Minibinder against YjbR from Rhodococcus: interface changes, one mutant at a time

The target was the YjbR protein from Rhodococcus, or possibly one domain of it. The binder was an 85-residue helical minibinder. Structures and outcomes alike were computed, not measured: each effect came from comparing how a structure prediction model scored the interfaces. Whether any of these designs really binds is unknown.

Target sequence: MALLEDVRPLGTELERSYEVYVRGRLKFRVQQIVYVAFSLDETVMGFAFPREERAALVAGEPHKFQMPPAADMRFNWVHADLAALHPAEARELIVDAWRMVVPLKVSRAYDLANPDGPG

The site was mixed. Its strands offered Arg25, Lys27 and Arg29 alongside greasy Ile33, Val34, Ala37 and Trp77. Loops added Gln31, Gln32, Asp72, Arg74, Phe75 and Asn76, and one edge was formed by Val101, Val102 and Pro103, with Arg16 and Lys105 close by.

Starting binder: MEDFDNYVYLAEQWAEINGDAIYLSLDEAVDRFVEFFNGNLPRDGDDPDVEIALALVDAIADGEAYEEFREILASALEEVRAELA

Computed backbone of the complex, before any changes:
Amino acid sequence: MALLEDVRPLGTELERSYEVYVRGRLKFRVQQIVYVAFSLDETVMGFAFPREERAALVAGEPHKFQMPPAADMRFNWVHADLAALHPAEARELIVDAWRMVVPLKVSRAYDLANPDGPG
Amino acid sequence: MEDFDNYVYLAEQWAEINGDAIYLSLDEAVDRFVEFFNGNLPRDGDDPDVEIALALVDAIADGEAYEEFREILASALEEVRAELA
């Protein structure tokens, strides 16, 4: 069972990543791109995920993942219930979302420093 | 062009993420730039900064900013090419 506290350090530890609050909701950003966002009550994590693979993810594990709201269906975005995720699983999802929005050299530098992933 | 600094900021971000675009025609690179941001600017609720970025991208796609942006993107890709030298 993951809580925000299990994943939040990544929002500032991943290279080029920073936190921002938008109307009370915590988001992780690289420059102009939001790649993770939390619901106001911190139970739902929105994260960048390939739109073409999203339906299979949700169908395969519907207790963990949900389609995003209609306004976000056009984007590479999906929702997860944090409590349904193992902390290590939640951290891997965040790192993979971040990979989508940083240069390959930045992503590869992370891999060299973290050969077993975020933990 | 209006919003020049904002277009430079987006072009530089995209070119760094998509450094292999130096091998594409410039028109194809602009198309890929537009496609990238149209898929990677989720609002997840209300987000004024994201709305600003989407409006800039829309102006390129609609043709209003296309030719001027094309030159900005060319410069950002030249910087990537220079770093590889």

In the binder, helix 1 lay along Gln31, Gln32 and the Val101–Pro103 edge. Helix 3 covered Ile33 and reached Asn76, and the loop after it, residues 41 to 47, ran past Trp77 and the basic strands. Each mutant below is compared with the reference, meaning the best design up to that point.

1. The first mutant carried L41F and D44L, both in the loop after helix 3. Leu41 sat near the target's Gln32 and Phe75 with little contact. Asp44 formed a salt bridge with Arg25 and hydrogen bonds to Trp77 and His79. Together, the changes were predicted to render the binder far less potent at binding the target, so the reference stayed. Phe41 now packed on Gln32 and Ile33, while Leu44 kept only packing, on Lys27, Ala37 and Trp77. A neutral side chain cannot pair with Arg25, which probably contributed.

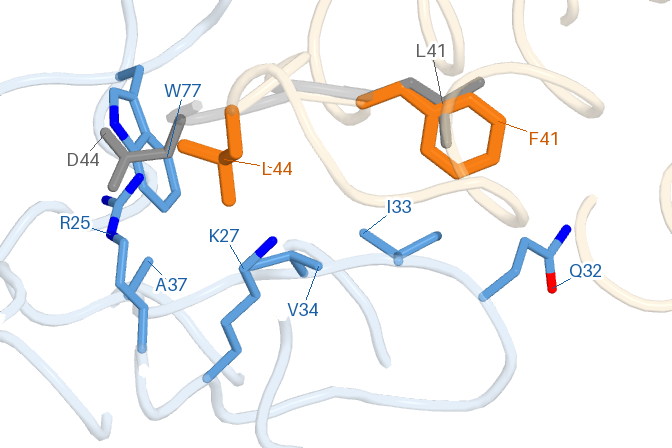
Close-up of D44L and L41F near target residues Arg25, Gln32, Ile33 and Trp77, with the old side chains gray, the new ones orange and the target's residues blue. The close-ups each come from a single predicted structure, whose polar contacts are dashed; only those that persist from model to model count as bonds in the text.

2. Next came P42H and R43S, in the same loop. Pro42 packed on the target's Phe75 and Trp77, and Arg43 used its backbone to hydrogen-bond Lys27 and Asp72. Basically, the pair pushed predicted binding upward, by a clear margin, and became the new reference. His42 kept the packing and added hydrogen bonds to Asp72 and Trp77, whereas Ser43 made only slight contact. The likely gain was a ring that could both stack and hydrogen-bond, though R43S was never tested alone.

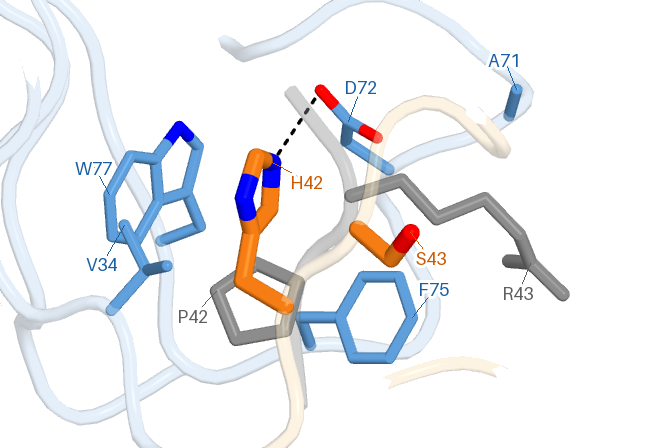
Close-up of P42H and R43S near target residues Asp72, Phe75 and Trp77.

3. This mutant combined L41A and D47N. In the reference, Leu41 packed on the target's Gln32, and Asp47, further along the loop, formed a salt bridge with Arg29. The variant was predicted to engage the target far less strongly than the running best did, and was dropped. The model could not place it reliably, so its new contacts can't be read. Losing the charge opposite Arg29 is one plausible cause.

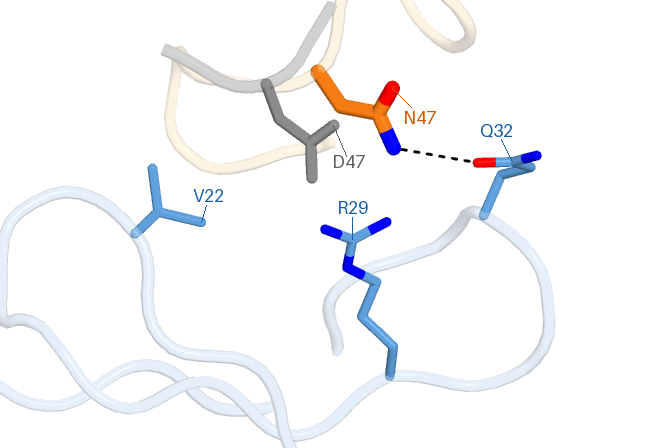
Close-up of D47N near target residues Val22, Arg29 and Gln32.

4. Y9F and I17F both fell on helix 1. Tyr9 packed on and hydrogen-bonded to the target's Gln31, while Ile17 packed on Val101, Val102 and Pro103. The pair appeared strongly detrimental to predicted binding, and the reference held. Phe17 touched the same three residues, and Phe9 still packed on Gln31 and Gln32 but without the hydrogen bond. The missing hydroxyl may have mattered, since a glutamine surface favors polar partners.

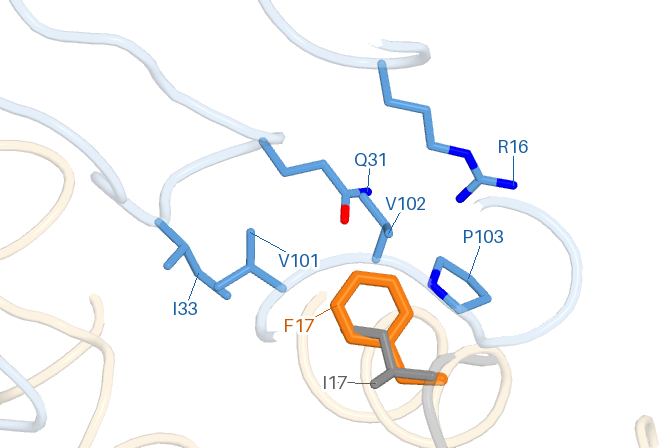
Close-up of I17F near target residues Val101, Val102 and Pro103.

5. F36L changed helix 3, where Phe36 packed on the target's Ile33. H42L changed the loop, where His42 packed on Asp72, Phe75 and Trp77 and hydrogen-bonded to the first and last of these. Together the changes seemed to hurt badly in the predictions, and they were not kept. No trustworthy placement came out for this mutant. Leucine cannot hydrogen-bond through its side chain, so losing the histidine's polar contacts is a reasonable suspicion.

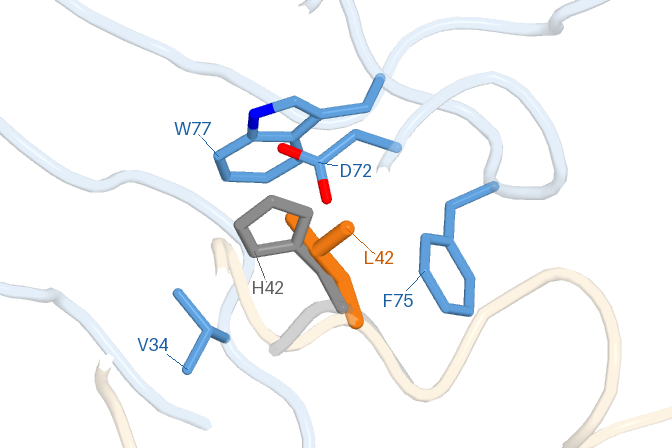
Close-up of H42L near target residues Asp72, Phe75 and Trp77.

6. Y23D sat on helix 2, where Tyr23 had no steady contact with the target. A53I sat on helix 4, where Ala53 came only marginally near Gln32. The two were predicted to render the binder far less potent, leaving the reference in place. Asp23 still met nothing, Ile53 gained packing on Gln32, and the unchanged Ile17 lost Val101. These contacts don't explain so large a drop.

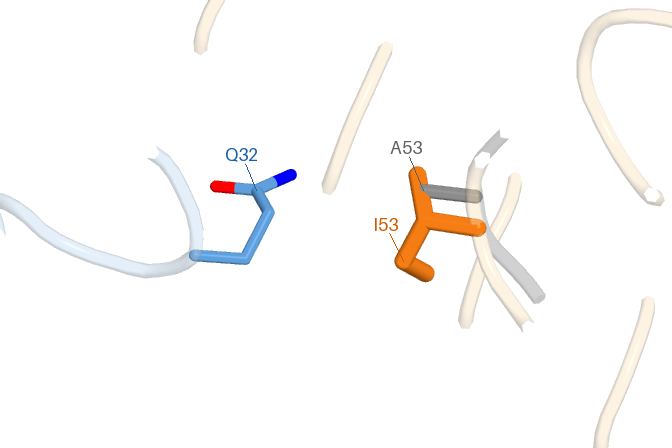
Close-up of A53I near target residue Gln32.

7. I17A and H42N hit helix 1 and the loop, replacing the packing on the target's Val101–Pro103 edge and the histidine bonded to Asp72 and Trp77. Basically, the pair pushed predicted binding far downward, and it was discarded. Ala17 reached only Pro103. Asn42 still packed on Phe75 and Trp77 but made no hydrogen bond. Alanine is probably too small to cover that greasy edge.

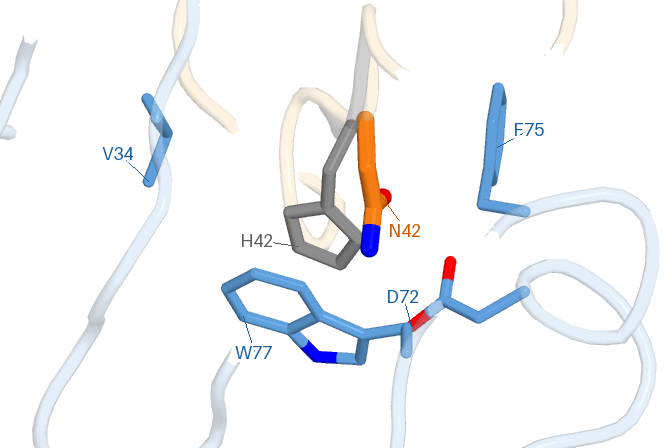
Close-up of H42N near target residues Asp72, Phe75 and Trp77.

8. Q13R replaced a helix 1 glutamine that hydrogen-bonded to the target's Gln31 and Gln32. N38G replaced a helix 3 asparagine lying loosely near Arg74 and Phe75. The variant was predicted to engage the target far less strongly than the running best did, so nothing carried forward. Arg13 kept Gln31 but came close to Arg16, and Gly38 touched little. Repulsion between the two arginines probably played a part.

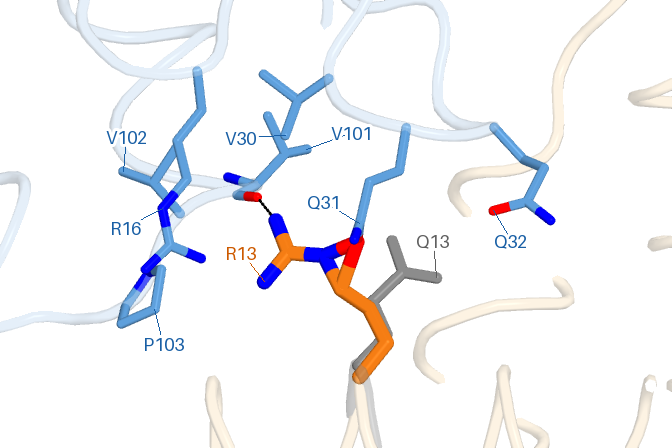
Close-up of Q13R near target residues Arg16, Gln31 and Gln32.

9. D47W replaced the loop aspartate paired with the target's Arg29, and V50Q changed a helix 4 valine with only faint contact to Gln32. The combination appeared severely detrimental to predicted binding, and the reference stood. The model gave no dependable placement here either. Tryptophan is bulky and uncharged, so it could not replace the salt bridge with Arg29.

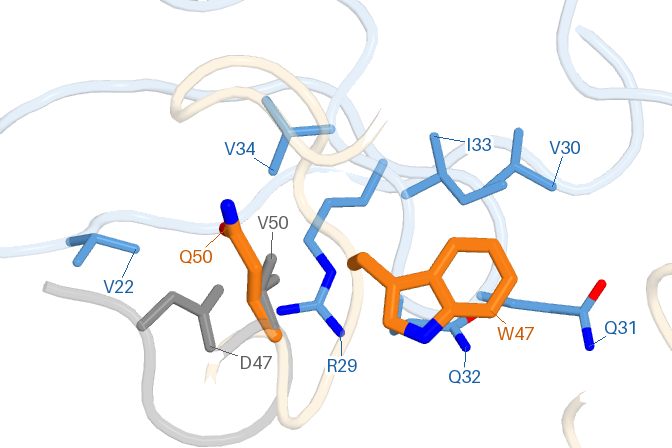
Close-up of D47W and V50Q, with the variant laid onto the earlier design's pose, near target residues Arg29, Gln31 and Gln32.

10. Q13N and I17V were both modest trims on helix 1, at the residues facing the target's Gln31 and Gln32 and its Val101–Pro103 edge. Even so, the changes seemed to hurt a great deal in the predictions, and they were rejected. Asn13 bonded to Gln31 but no longer to Gln32, and Val17 packed only on Pro103. Both side chains were shorter, which may be why they reached less.

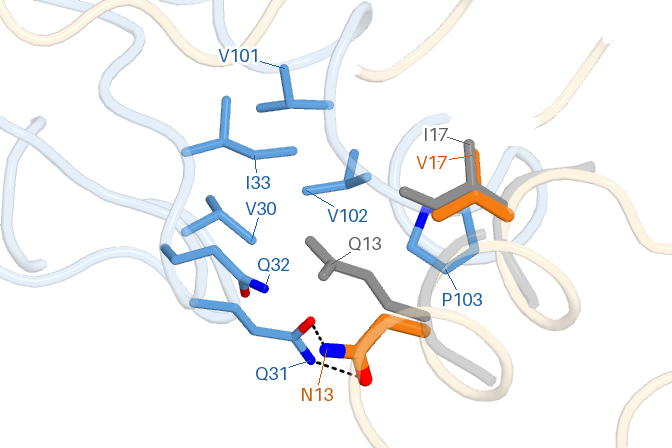
Close-up of I17V and Q13N near target residues Gln31, Gln32, Val101 and Pro103.

11. I17W and H42I again changed the helix 1 residue on the target's Val101–Pro103 edge and the loop histidine by Asp72 and Trp77. They were predicted to render the binder far less potent, and the reference was unchanged. Trp17 packed only on Pro103. Ile42 kept all of the histidine's packing but neither hydrogen bond. Tryptophan may simply have been too large to settle along that edge.

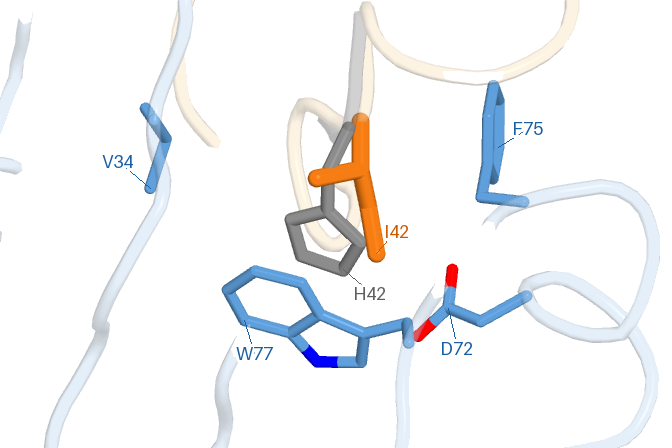
Close-up of H42I near target residues Asp72, Phe75 and Trp77.

12. N38G returned, this time with H42P, which restored the starting proline in place of the histidine bonded to the target's Asp72 and Trp77. Basically, the pair pushed predicted binding downward, plainly but not drastically, and was left behind. Pro42 packed on Phe75 and Trp77 only, and Gly38 stayed loosely placed near Arg74. Proline's side chain cannot hydrogen-bond, which fits the loss.

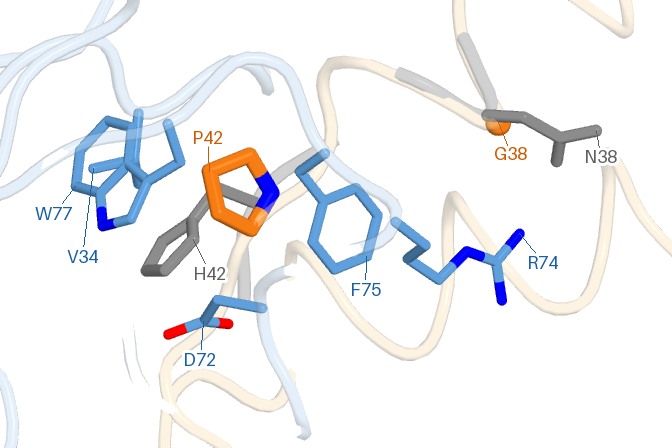
Close-up of H42P and N38G near target residues Asp72, Arg74, Phe75 and Trp77.

13. F37V altered a helix 3 phenylalanine packed on the target's Ile33. D46Q altered a loop aspartate that formed salt bridges with Arg23 and Lys27. This variant was predicted to engage the target far less strongly than the running best did, and went no further. Its placement was too uncertain to interpret. Glutamine is neutral, so the lost charge beside two basic residues is a plausible factor.

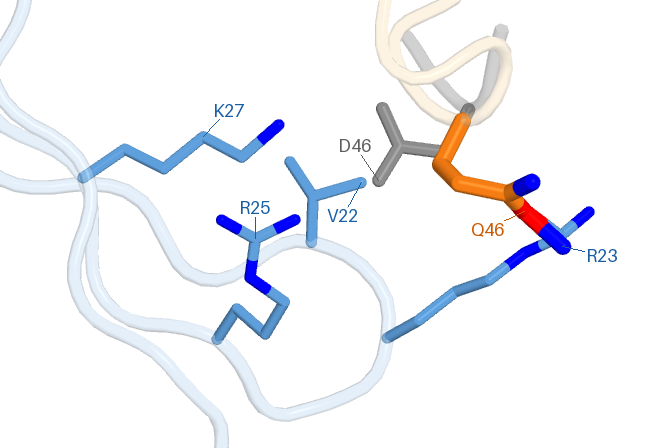
Close-up of D46Q near target residues Arg23, Arg25 and Lys27.

14. I17M changed the helix 1 residue on the target's Val101, Val102 and Pro103, and N38G again changed the loosely placed helix 3 asparagine. The pair appeared clearly beneficial to predicted binding and became the new reference. Met17 kept all three contacts, and the backbone of Gly38 now hydrogen-bonded to Arg74. Methionine's long, flexible, greasy chain probably suited that edge, but the pair was not separated.

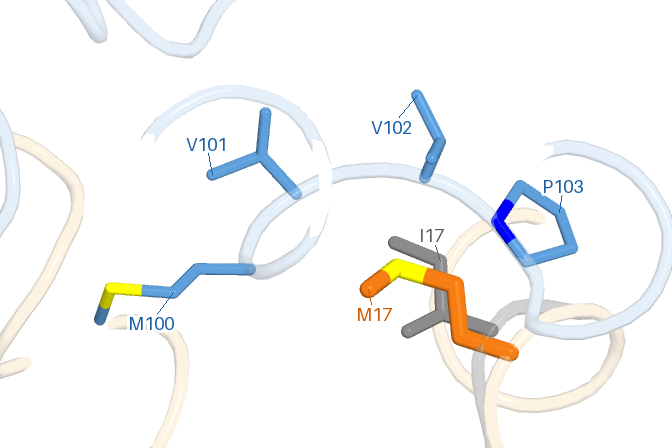
Close-up of I17M near target residues Met100, Val101, Val102 and Pro103.

15. L41A removed a loop leucine packed on the target's Gln32, and D44E lengthened the aspartate paired with Arg25. The changes seemed to hurt severely in the predictions, so the reference stayed. Glu44 kept the salt bridge and hydrogen-bonded to Trp77 and His79, but the backbone bond to Arg25 was gone. Ala41 made only slight contact with Phe75. Charge alone evidently wasn't enough, and the smaller residue 41 may have cost packing.

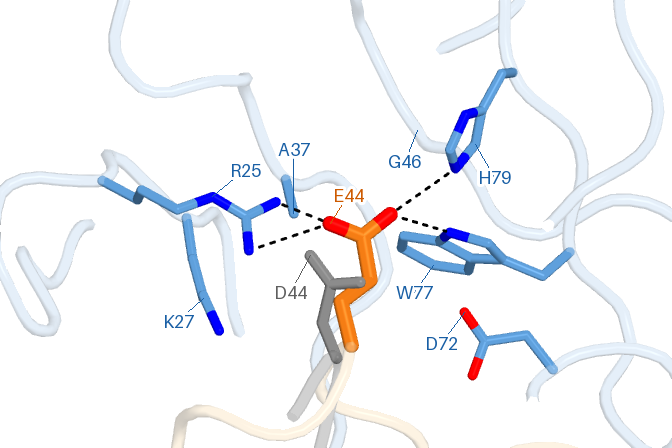
Close-up of D44E near target residues Arg25, Asp72, Trp77 and His79.

16. E16Y replaced a helix 1 glutamate that formed salt bridges with the target's Arg16 and Lys105. D49T replaced a helix 4 aspartate paired with Arg29. Together they were predicted to render the binder far less potent, and neither was kept. Tyr16 only grazed Pro103, and Thr49 hardly met Gln32. Two acids facing basic residues were lost at once, a likely reason for the drop.

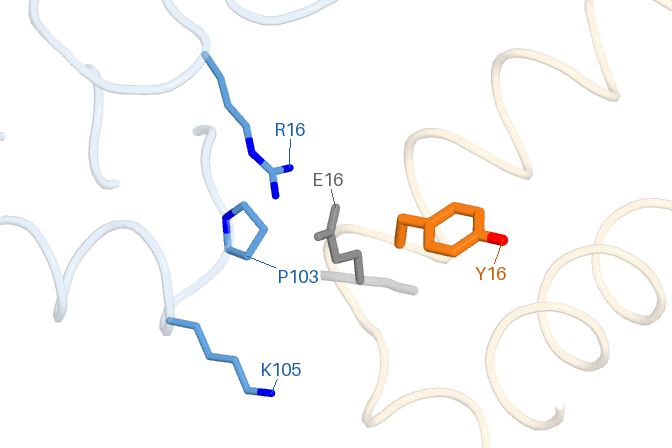
Close-up of E16Y near target residues Arg16, Pro103 and Lys105.

17. Y9L changed the helix 1 tyrosine on the target's Gln31 and Gln32, and F37W enlarged the helix 3 phenylalanine on Ile33. Basically, the pair pushed predicted binding far downward, and the reference held. Trp37 packed on both Gln32 and Ile33, but Leu9 had no steady contact. Leucine offers neither a ring nor a hydroxyl, so that end of helix 1 probably lost its grip.

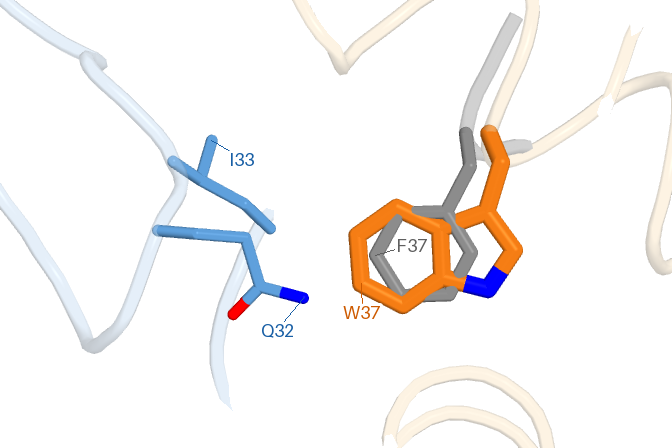
Close-up of F37W near target residues Gln32 and Ile33.

18. Q13T shortened the helix 1 glutamine bonded to the target's Gln31, and F37K put a charge where phenylalanine had packed on Ile33. The variant was predicted to engage the target far less strongly than the running best did, and was dropped. Thr13 still packed on Gln31 without the hydrogen bond, while Lys37 came only marginally near Gln32. A charged lysine is a poor match for greasy Ile33.

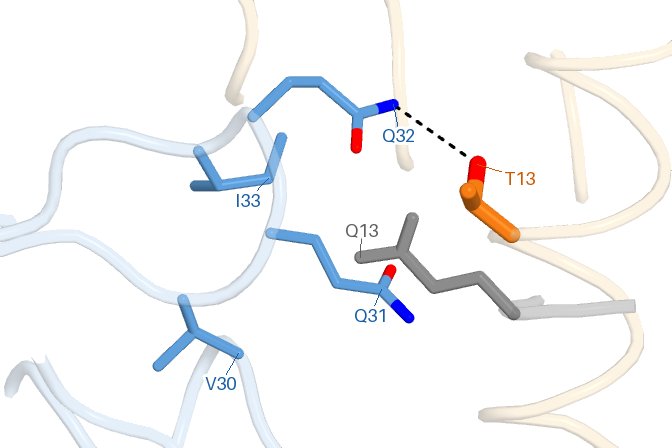
Close-up of Q13T near target residues Gln31, Gln32 and Ile33.

19. L10D changed a helix 1 leucine packed on the target's Gln32, and L41F changed the loop leucine on the same residue. The pair appeared strongly detrimental to predicted binding, and the reference was retained. Phe41 packed on Gln32 and Ile33, but Asp10 had little contact left. Aspartate is short and charged, so it probably couldn't replace leucine's packing.

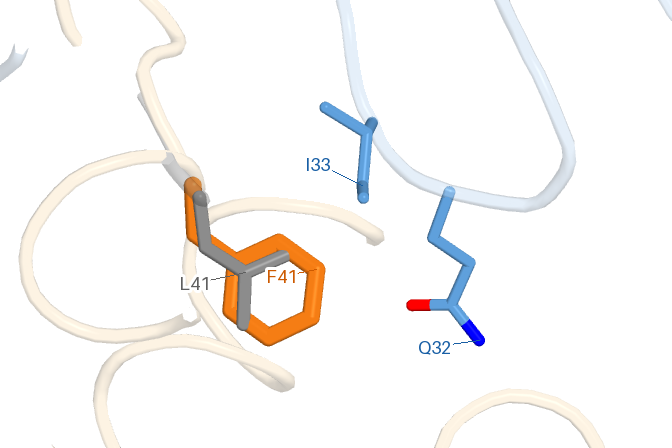
Close-up of L41F near target residues Gln32 and Ile33.

The best design overall was therefore the fourteenth mutant, carrying P42H, R43S, I17M and N38G. It was predicted to bind far better than the starting design.

Final binder: MEDFDNYVYLAEQWAEMNGDAIYLSLDEAVDRFVEFFGGNLHSDGDDPDVEIALALVDAIADGEAYEEFREILASALEEVRAELA

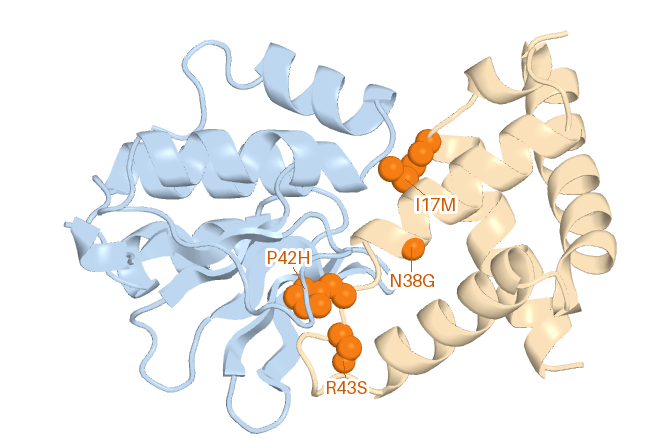
The whole final complex, with the target pale blue, the binder pale orange and the side chains that differ from the start shown as orange spheres.

What does this target want from a binder? The predictions favor acids opposite its basic residues: Glu16 toward Arg16 and Lys105, Asp44 toward Arg25, Asp46 toward Arg25 and Lys27, and Asp47 and Asp49 toward Arg29. Neutral replacements there all came out worse, and so did a longer acid at 44, though always alongside a second change.

Position 42 favors a side chain that packs on Phe75 and Trp77 while hydrogen-bonding to Asp72. Histidine did both, and the proline, leucine, asparagine and isoleucine pairs all scored lower. Position 17 favors a flexible, greasy residue on the Val101–Pro103 edge. Methionine was in the pair that gained, while alanine, valine, phenylalanine and tryptophan were in pairs that lost.

Tyr9 and Gln13 suit the polar Gln31, and Leu10 and Leu41 suit Gln32. Phe36 and Phe37 are best left covering Ile33. Glycine at 38 looks acceptable, but its own contribution is unsettled, since it appeared in losing pairs as well as the winning one. The things to avoid are positive charge near Arg16, lost acids along the basic strands, and polar or undersized residues on the greasy patches.